Mutational analysis of a nanobody against a DUF2799 protein

The target is a DUF2799 domain-containing protein from Gammaproteobacteria.

Target sequence: MKRIFFLLTIFIIAGCASQNDFPDSANTQAWQVYGQERAEKGFVEHTKQDLIKQSGLGTLNDEAIKAYRQGYLIGQKQYCSQNASWLGSTGQAYRGICDNIDPFFRQDYMSGVQSHADSL

Starting nanobody, numbered sequentially along the chain: ELQLVESGGGLVQAGGSLTVSCAASGRTLSIYTSGWSRQAPGKERELVAGIVSEGIITYADTVKGRFTISRDNAKNTLYLQMNSLKPEDTAMYYCAAGLTISEGGYELYWGQGTQVTVSG

The predicted pose of the binder on its target:
Amino acid sequence: MKRIFFLLTIFIIAGCASQNDFPDSANTQAWQVYGQERAEKGFVEHTKQDLIKQSGLGTLNDEAIKAYRQGYLIGQKQYCSQNASWLGSTGQAYRGICDNIDPFFRQDYMSGVQSHADSL
Amino acid sequence: ELQLVESGGGLVQAGGSLTVSCAASGRTLSIYTSGWSRQAPGKERELVAGIVSEGIITYADTVKGRFTISRDNAKNTLYLQMNSLKPEDTAMYYCAAGLTISEGGYELYWGQGTQVTVSG
């Protein structure tokens, strides 16, 4: 089990330059990876308007947007399956990515934040 | 601006049932993650039941099997049906609705609360 996760982690990390650059509009697979990595980093989902505005592309085809959303959902489920109180206890930021799929994640995170403050 | 008004609190004997309601106005409740929190004397406020926009419901372990949250979108109203009530359920019950609006930006609205007192 750990060997499979290590291989996936290494591959995803190799694509780390995506924070400043958007994928080519025609490369749907790259958009899926971009969406998944964004969610795995804990960022909230771009709206369609935000994707178009921030990418500087003027337009973005529906298949790229669909691929982005599909990848984002995969990464979101994975991110939101982690222990929220551990996330808070390690001092990591929570941006609200799980608020629309798990009503308790934010409360558990805040409990972890309190535990972190007590341990410092 | 979302406004929340609770009603239906009161005094009930242990083992009894009670339903509290939260009427929302100003905005459509179903776009929010909404739920019920309670605060007993000398304790911190705790989320007991939540429902996300898509309809996924989550309960605190202390109320599972006894409490039922529901949302009537046509009436813009949130309900909490409480069965098999215990003295430990005595608290002020608050309706809440939250929405992530940006990276770390969060709208949170509360009602004024309705008192539930379980005797005996």

All structures are computed models of the target with the nanobody, and the binding outcomes drawn from them are predictions rather than measurements.

1. The CDR1 mutation T33V is expected to reduce affinity sharply. In the parent sequence, T33 hydrogen-bonds to the backbone of target D99 and rests against target P103, whereas the mutant cannot be placed reliably. Valine has threonine's shape but lacks its hydroxyl, so the lost hydrogen bond is the likely cause.

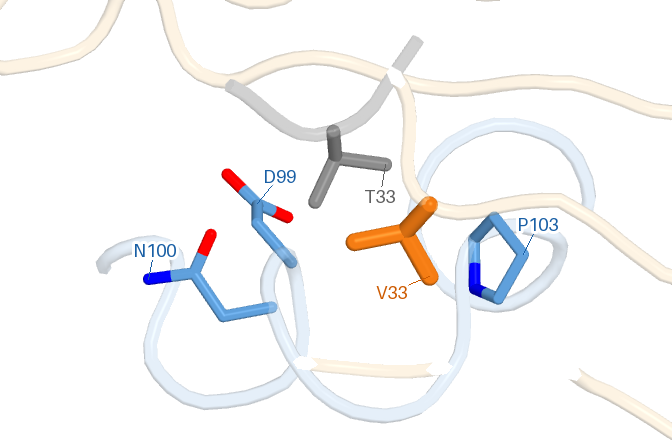
T33V near target D99, N100 and P103, with the old side chain gray, the new one orange and the target residues blue. Dashes in these pictures mark polar contacts in a single prediction; only those that persist from model to model count as bonds in the text.

2. With G50M in CDR2 and S102F in CDR3, the nanobody is far less likely to bind, by the model. G50 only grazes target P103 and F104, as S102 does target V44 and R95. The mutant has no dependable binding mode, and added bulk at either position could be responsible.

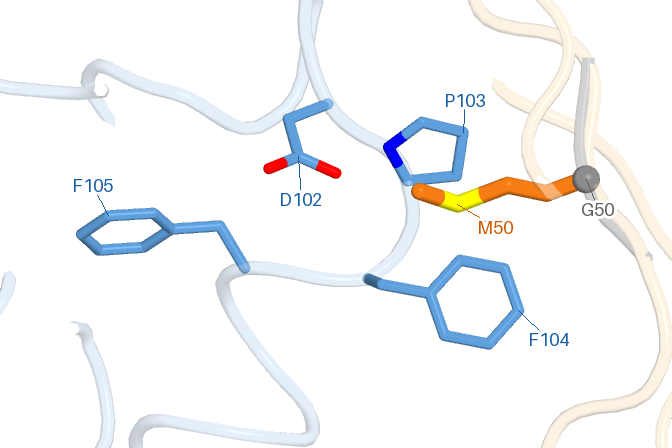
G50M, overlaid on the parent pose, with target D102, P103, F104 and F105.

3. Pairing G50F with V52T in CDR2 greatly lowers predicted affinity. V52 lies against target N100, I101 and P103, and no credible complex forms after the change. Threonine preserves valine's size, while a ring at position 50 may crowd target P103, but this mutant cannot separate their effects.

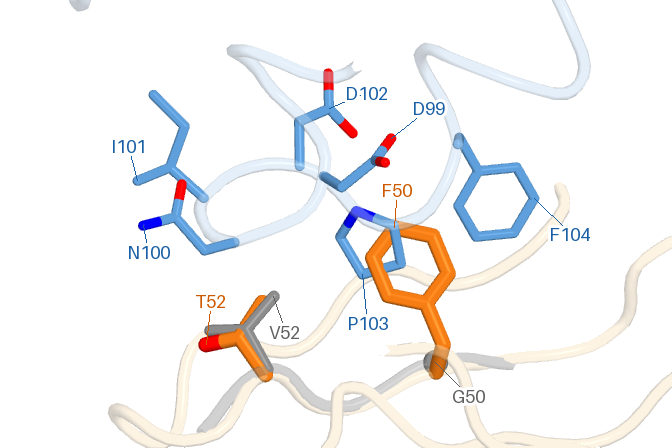
G50F and V52T on the parent pose, beside target D99 through F104.

4. V52Q with G104D makes binding much less likely in the model, leaving the nanobody's placement uncertain. Glutamine puts a long polar chain where compact valine meets the target loop. In CDR3, G104 forms a backbone-to-backbone hydrogen bond with target R95, possibly in a conformation that aspartate adopts less readily.

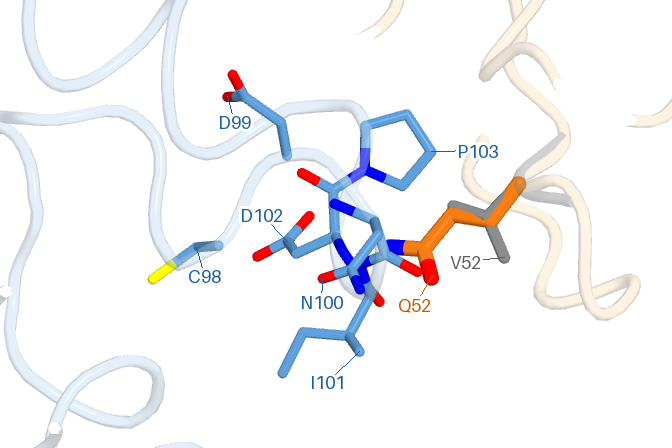
V52Q on the parent pose, beside target C98 through P103.

5. A large loss of affinity is predicted for the CDR3 pair E103I and Y106W. Nanobody E103 forms a salt bridge with target R38, contacts target F43 and V44, and hydrogen-bonds to the V44 backbone, while Y106 leans on target D99 and R106. Isoleucine cannot supply those polar interactions and tryptophan needs more room, either of which might explain why no reliable complex emerges.

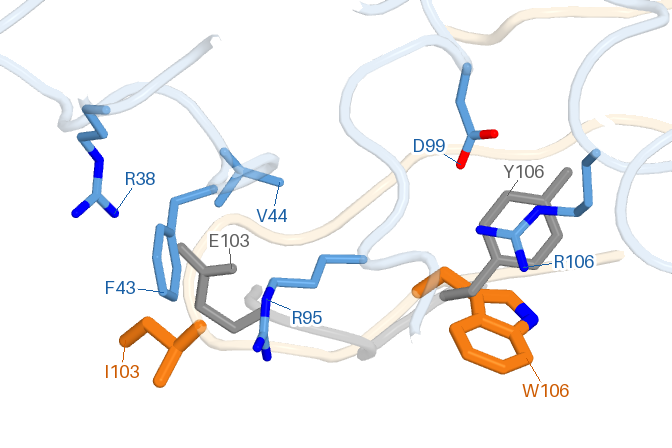
E103I and Y106W on the parent pose, with target R38, F43, V44, R95, D99 and R106.

6. S102Y alone is expected to weaken binding severely. The parent serine only brushes target V44 and R95, so lost contacts do not explain the mutant's poorly defined placement. Both aromatic substitutions here accompany large losses, suggesting that CDR3 accommodates a ring poorly at this position.

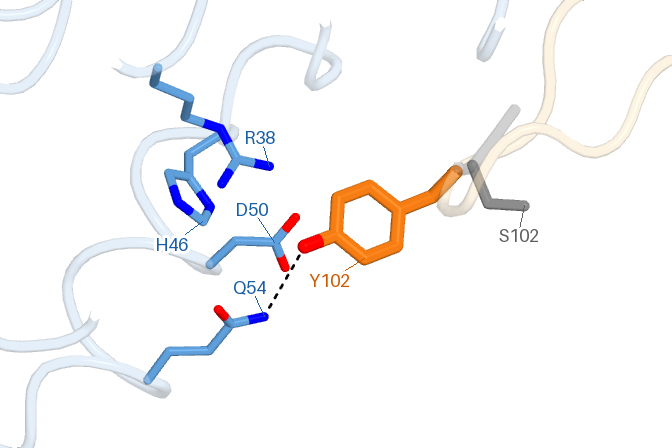
S102Y with target R38, H46, D50 and Q54.

7. The V52S mutant is far less likely to bind, by the model, and finds no settled orientation. Serine is smaller than valine and unbranched, so it probably fills the space against target N100, I101 and P103 inadequately.

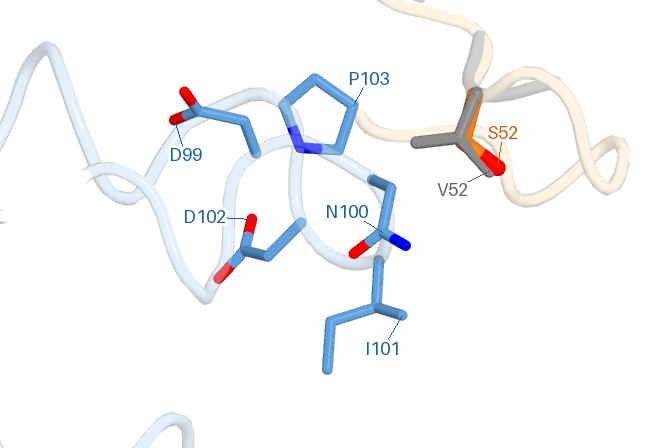
V52S on the parent pose, beside target D99 through P103.

8. Combining V52N with T100G brings a steep fall in predicted affinity. In CDR3, T100 sits against target G96 and hydrogen-bonds to its backbone and to target D99. Glycine removes that side chain, while asparagine alters shape and polarity at position 52. Either could account for the lack of a convincing complex.

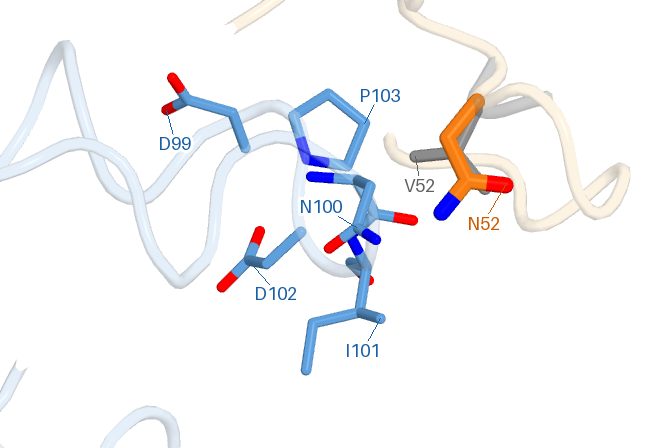
V52N on the parent pose, beside target D99 through P103.

9. G50A with V52I is expected to reduce affinity greatly. Each mutation adds just one carbon near target P103, yet the mutant cannot be positioned with confidence. This suggests little spare room beneath CDR2, without showing which addition matters.

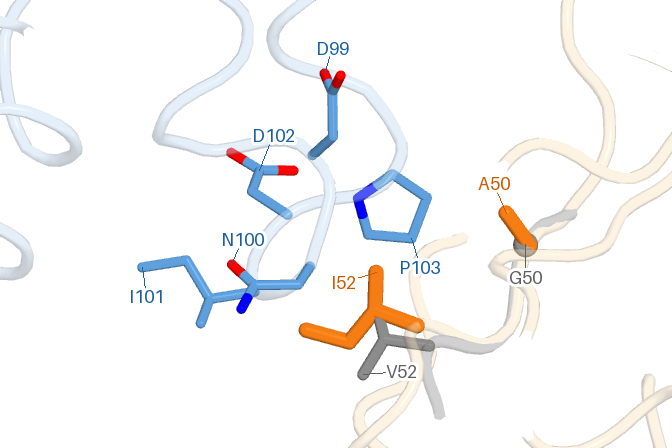
G50A and V52I on the parent pose, beside target D99 through P103.

10. V52T with L108E is expected to enhance affinity, and this mutant becomes the parent sequence. T52 keeps valine's contacts with target N100, I101 and P103 and adds a hydrogen bond to the N100 backbone. Elsewhere, nanobody I56 now reaches target I101, and nanobody E103 reaches target R95. Position 108 in CDR3 has no consistent target contact before or after. Threonine plausibly suits position 52 by offering a hydroxyl on a valine-like branch, although neither mutation is tested alone. Its acceptance here also points to G50F as the liability in mutant 3.

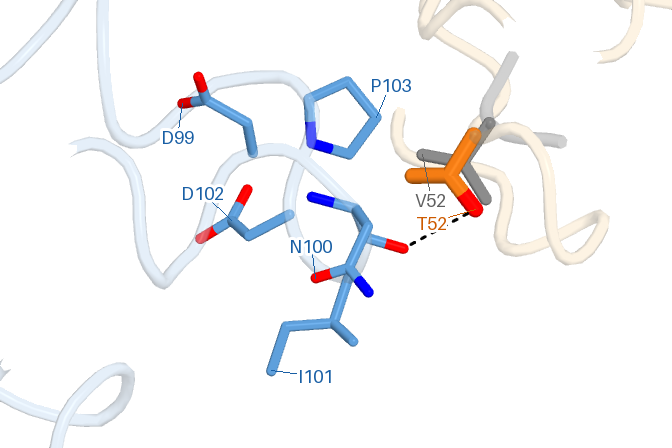
V52T with target D99 through P103.

11. Y106Q makes the nanobody more likely to bind, by the model, and is carried forward. Where tyrosine rests against target R106, glutamine hydrogen-bonds to that arginine and to the backbone of target Y94, and touches target Y109. A flexible amide seems better matched to these polar groups than a ring. The nanobody also shifts: its T33 gains contact with target D99 and R106, and its L47 with target Q107. In exchange, T52 loses its hydrogen bond to target N100, and both T52 and I56 leave target I101.

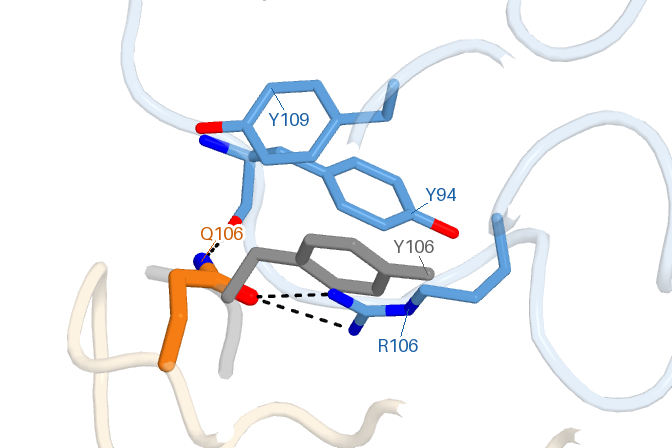
Y106Q with target Y94, R106 and Y109, the old nanobody overlaid on the new pose.

12. For S53H with Y109T, predicted affinity drops markedly. S53 in CDR2 hydrogen-bonds to target N100, whereas nanobody Y109 scarcely reaches target M110. The mutant has no trustworthy placement, perhaps because histidine disrupts that bond or because the tyrosine supports the shape of CDR3.

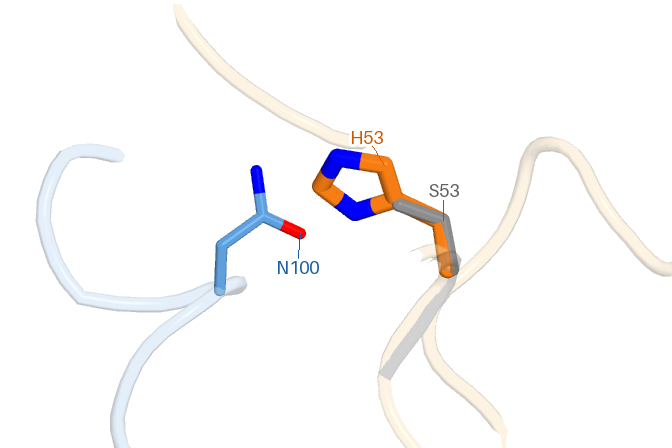
S53H on the parent pose, beside target N100.

13. T33V together with G98Y leaves binding far less likely in the model, with no well-defined complex. T33 now contacts target D99, P103 and R106 and still bonds to the D99 backbone, while G98 in CDR3 skims target D99, R106 and M110. Given mutant 1, losing the hydroxyl may be explanation enough.

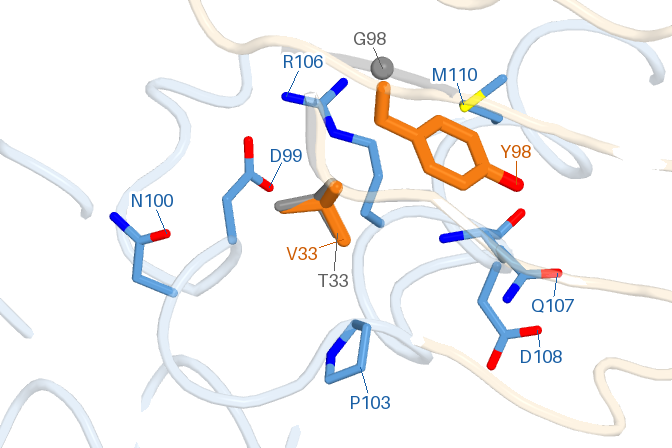
T33V and G98Y on the parent pose, with target residues including D99, P103, R106 and M110.

14. E54M in CDR2 and L99F in CDR3 are together expected to reduce affinity heavily. E54 makes only marginal contact with target N100, as L99 does with target D99 and R106. These contacts do not explain why the mutant lacks a reliable pose.

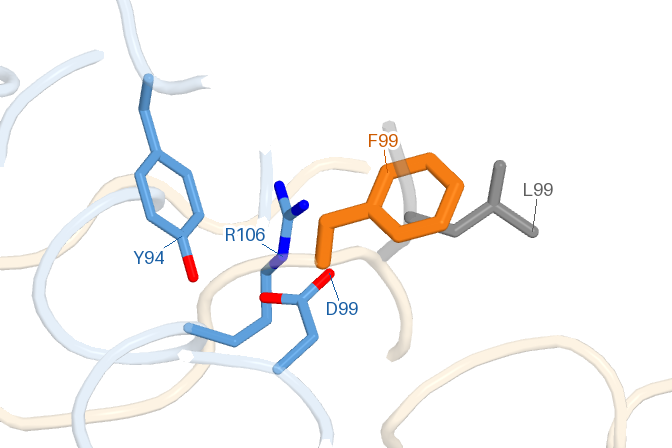
L99F on the parent pose, with target Y94, D99 and R106.

15. The T58K and L99V mutant is more likely to bind, by the model, and becomes the parent sequence. K58 in CDR2 retains threonine's packing against target P103 and F104 and adds a salt bridge to target D102. V99 remains as peripheral as leucine. Nanobody T52 regains its bond to the target N100 backbone, and I56 and T100 meet target I101 and G96, respectively. Meanwhile, T33 loses packing with target D99 and R106, and A49 loses a backbone hydrogen bond to target Q107. The new charge pair is a plausible source of the gain, but L99V may contribute.

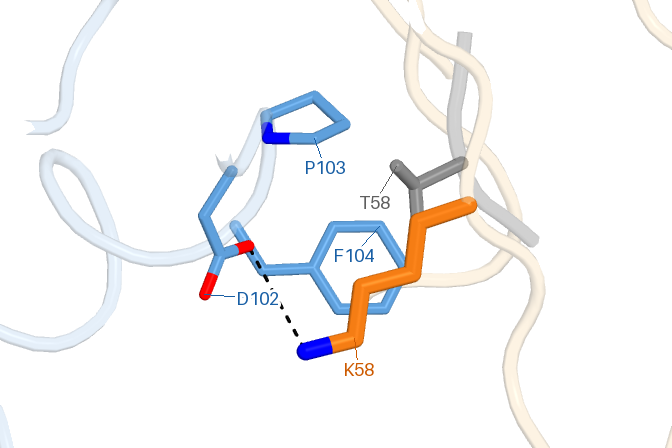
T58K with target D102, P103 and F104.

16. G98Y with E108K is expected to reduce affinity, so the parent sequence stands. Y98 settles against target D99 and hydrogen-bonds to the backbone of target P103. E108, however, forms a salt bridge with target R106 in this parent, and K108 makes no lasting contact. Nanobody T52 and A60 gain packing, while S53 and E54 lose interactions with target N100, and T100 with target R95. Reversing the charge beside an arginine probably outweighs the gains, although the two mutations are not separated.

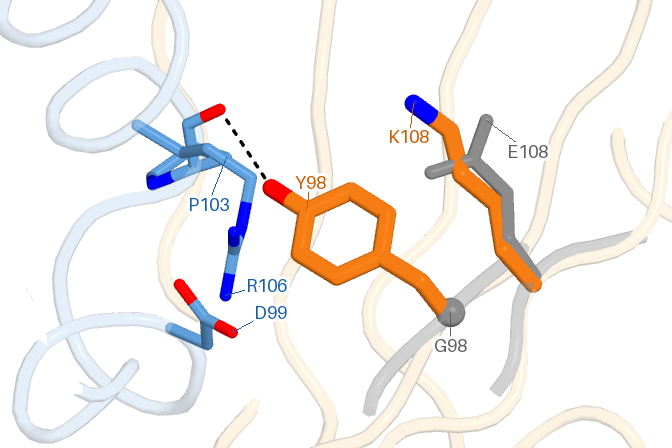
G98Y and E108K with target D99, P103 and R106, the old nanobody overlaid on the new pose.

The best design overall is mutant 15, which carries V52T, T58K, L99V, Y106Q and L108E. It is predicted to be far more likely to bind than the starting nanobody, and its interface is modelled with moderate confidence.

Final sequence: ELQLVESGGGLVQAGGSLTVSCAASGRTLSIYTSGWSRQAPGKERELVAGITSEGIIKYADTVKGRFTISRDNAKNTLYLQMNSLKPEDTAMYYCAAGVTISEGGQEEYWGQGTQVTVSG

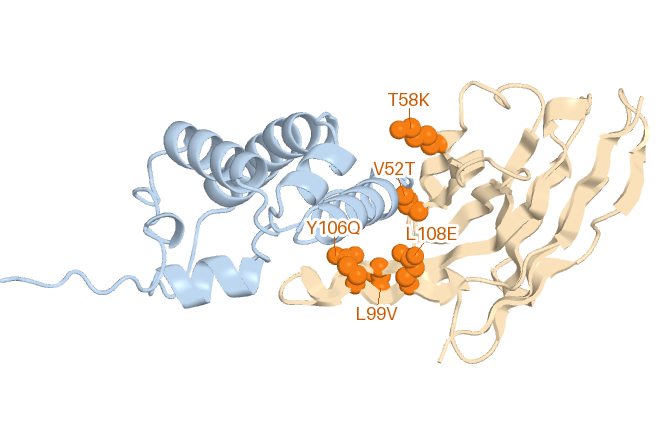
The whole final complex, with the target pale blue, the nanobody pale orange and the side chains that differ from the start as orange spheres.

The predictions favor a nanobody that covers the target loop from R95 to P103 with small hydrogen-bonding side chains: threonines at 33 and 100 toward target D99, and threonine at 52 and serine at 53 toward target N100. Single mutants support a hydroxyl at 33 and a compact branched side chain at 52. Nanobody L47 and I56 add nonpolar packing against target F104 and I101.

Around this core, the models favor longer polar residues: glutamine at 106 and glutamate at 108 facing target R106 in the adjoining helix, and lysine at 58 facing target D102. Of these, only the glutamine is tested alone. The predictions argue against valine at 33, serine at 52 and tyrosine at 102. On the weaker evidence of paired mutations, they also discourage enlarging nanobody G50, exceeding valine's size at 52 and placing a positive charge at 108.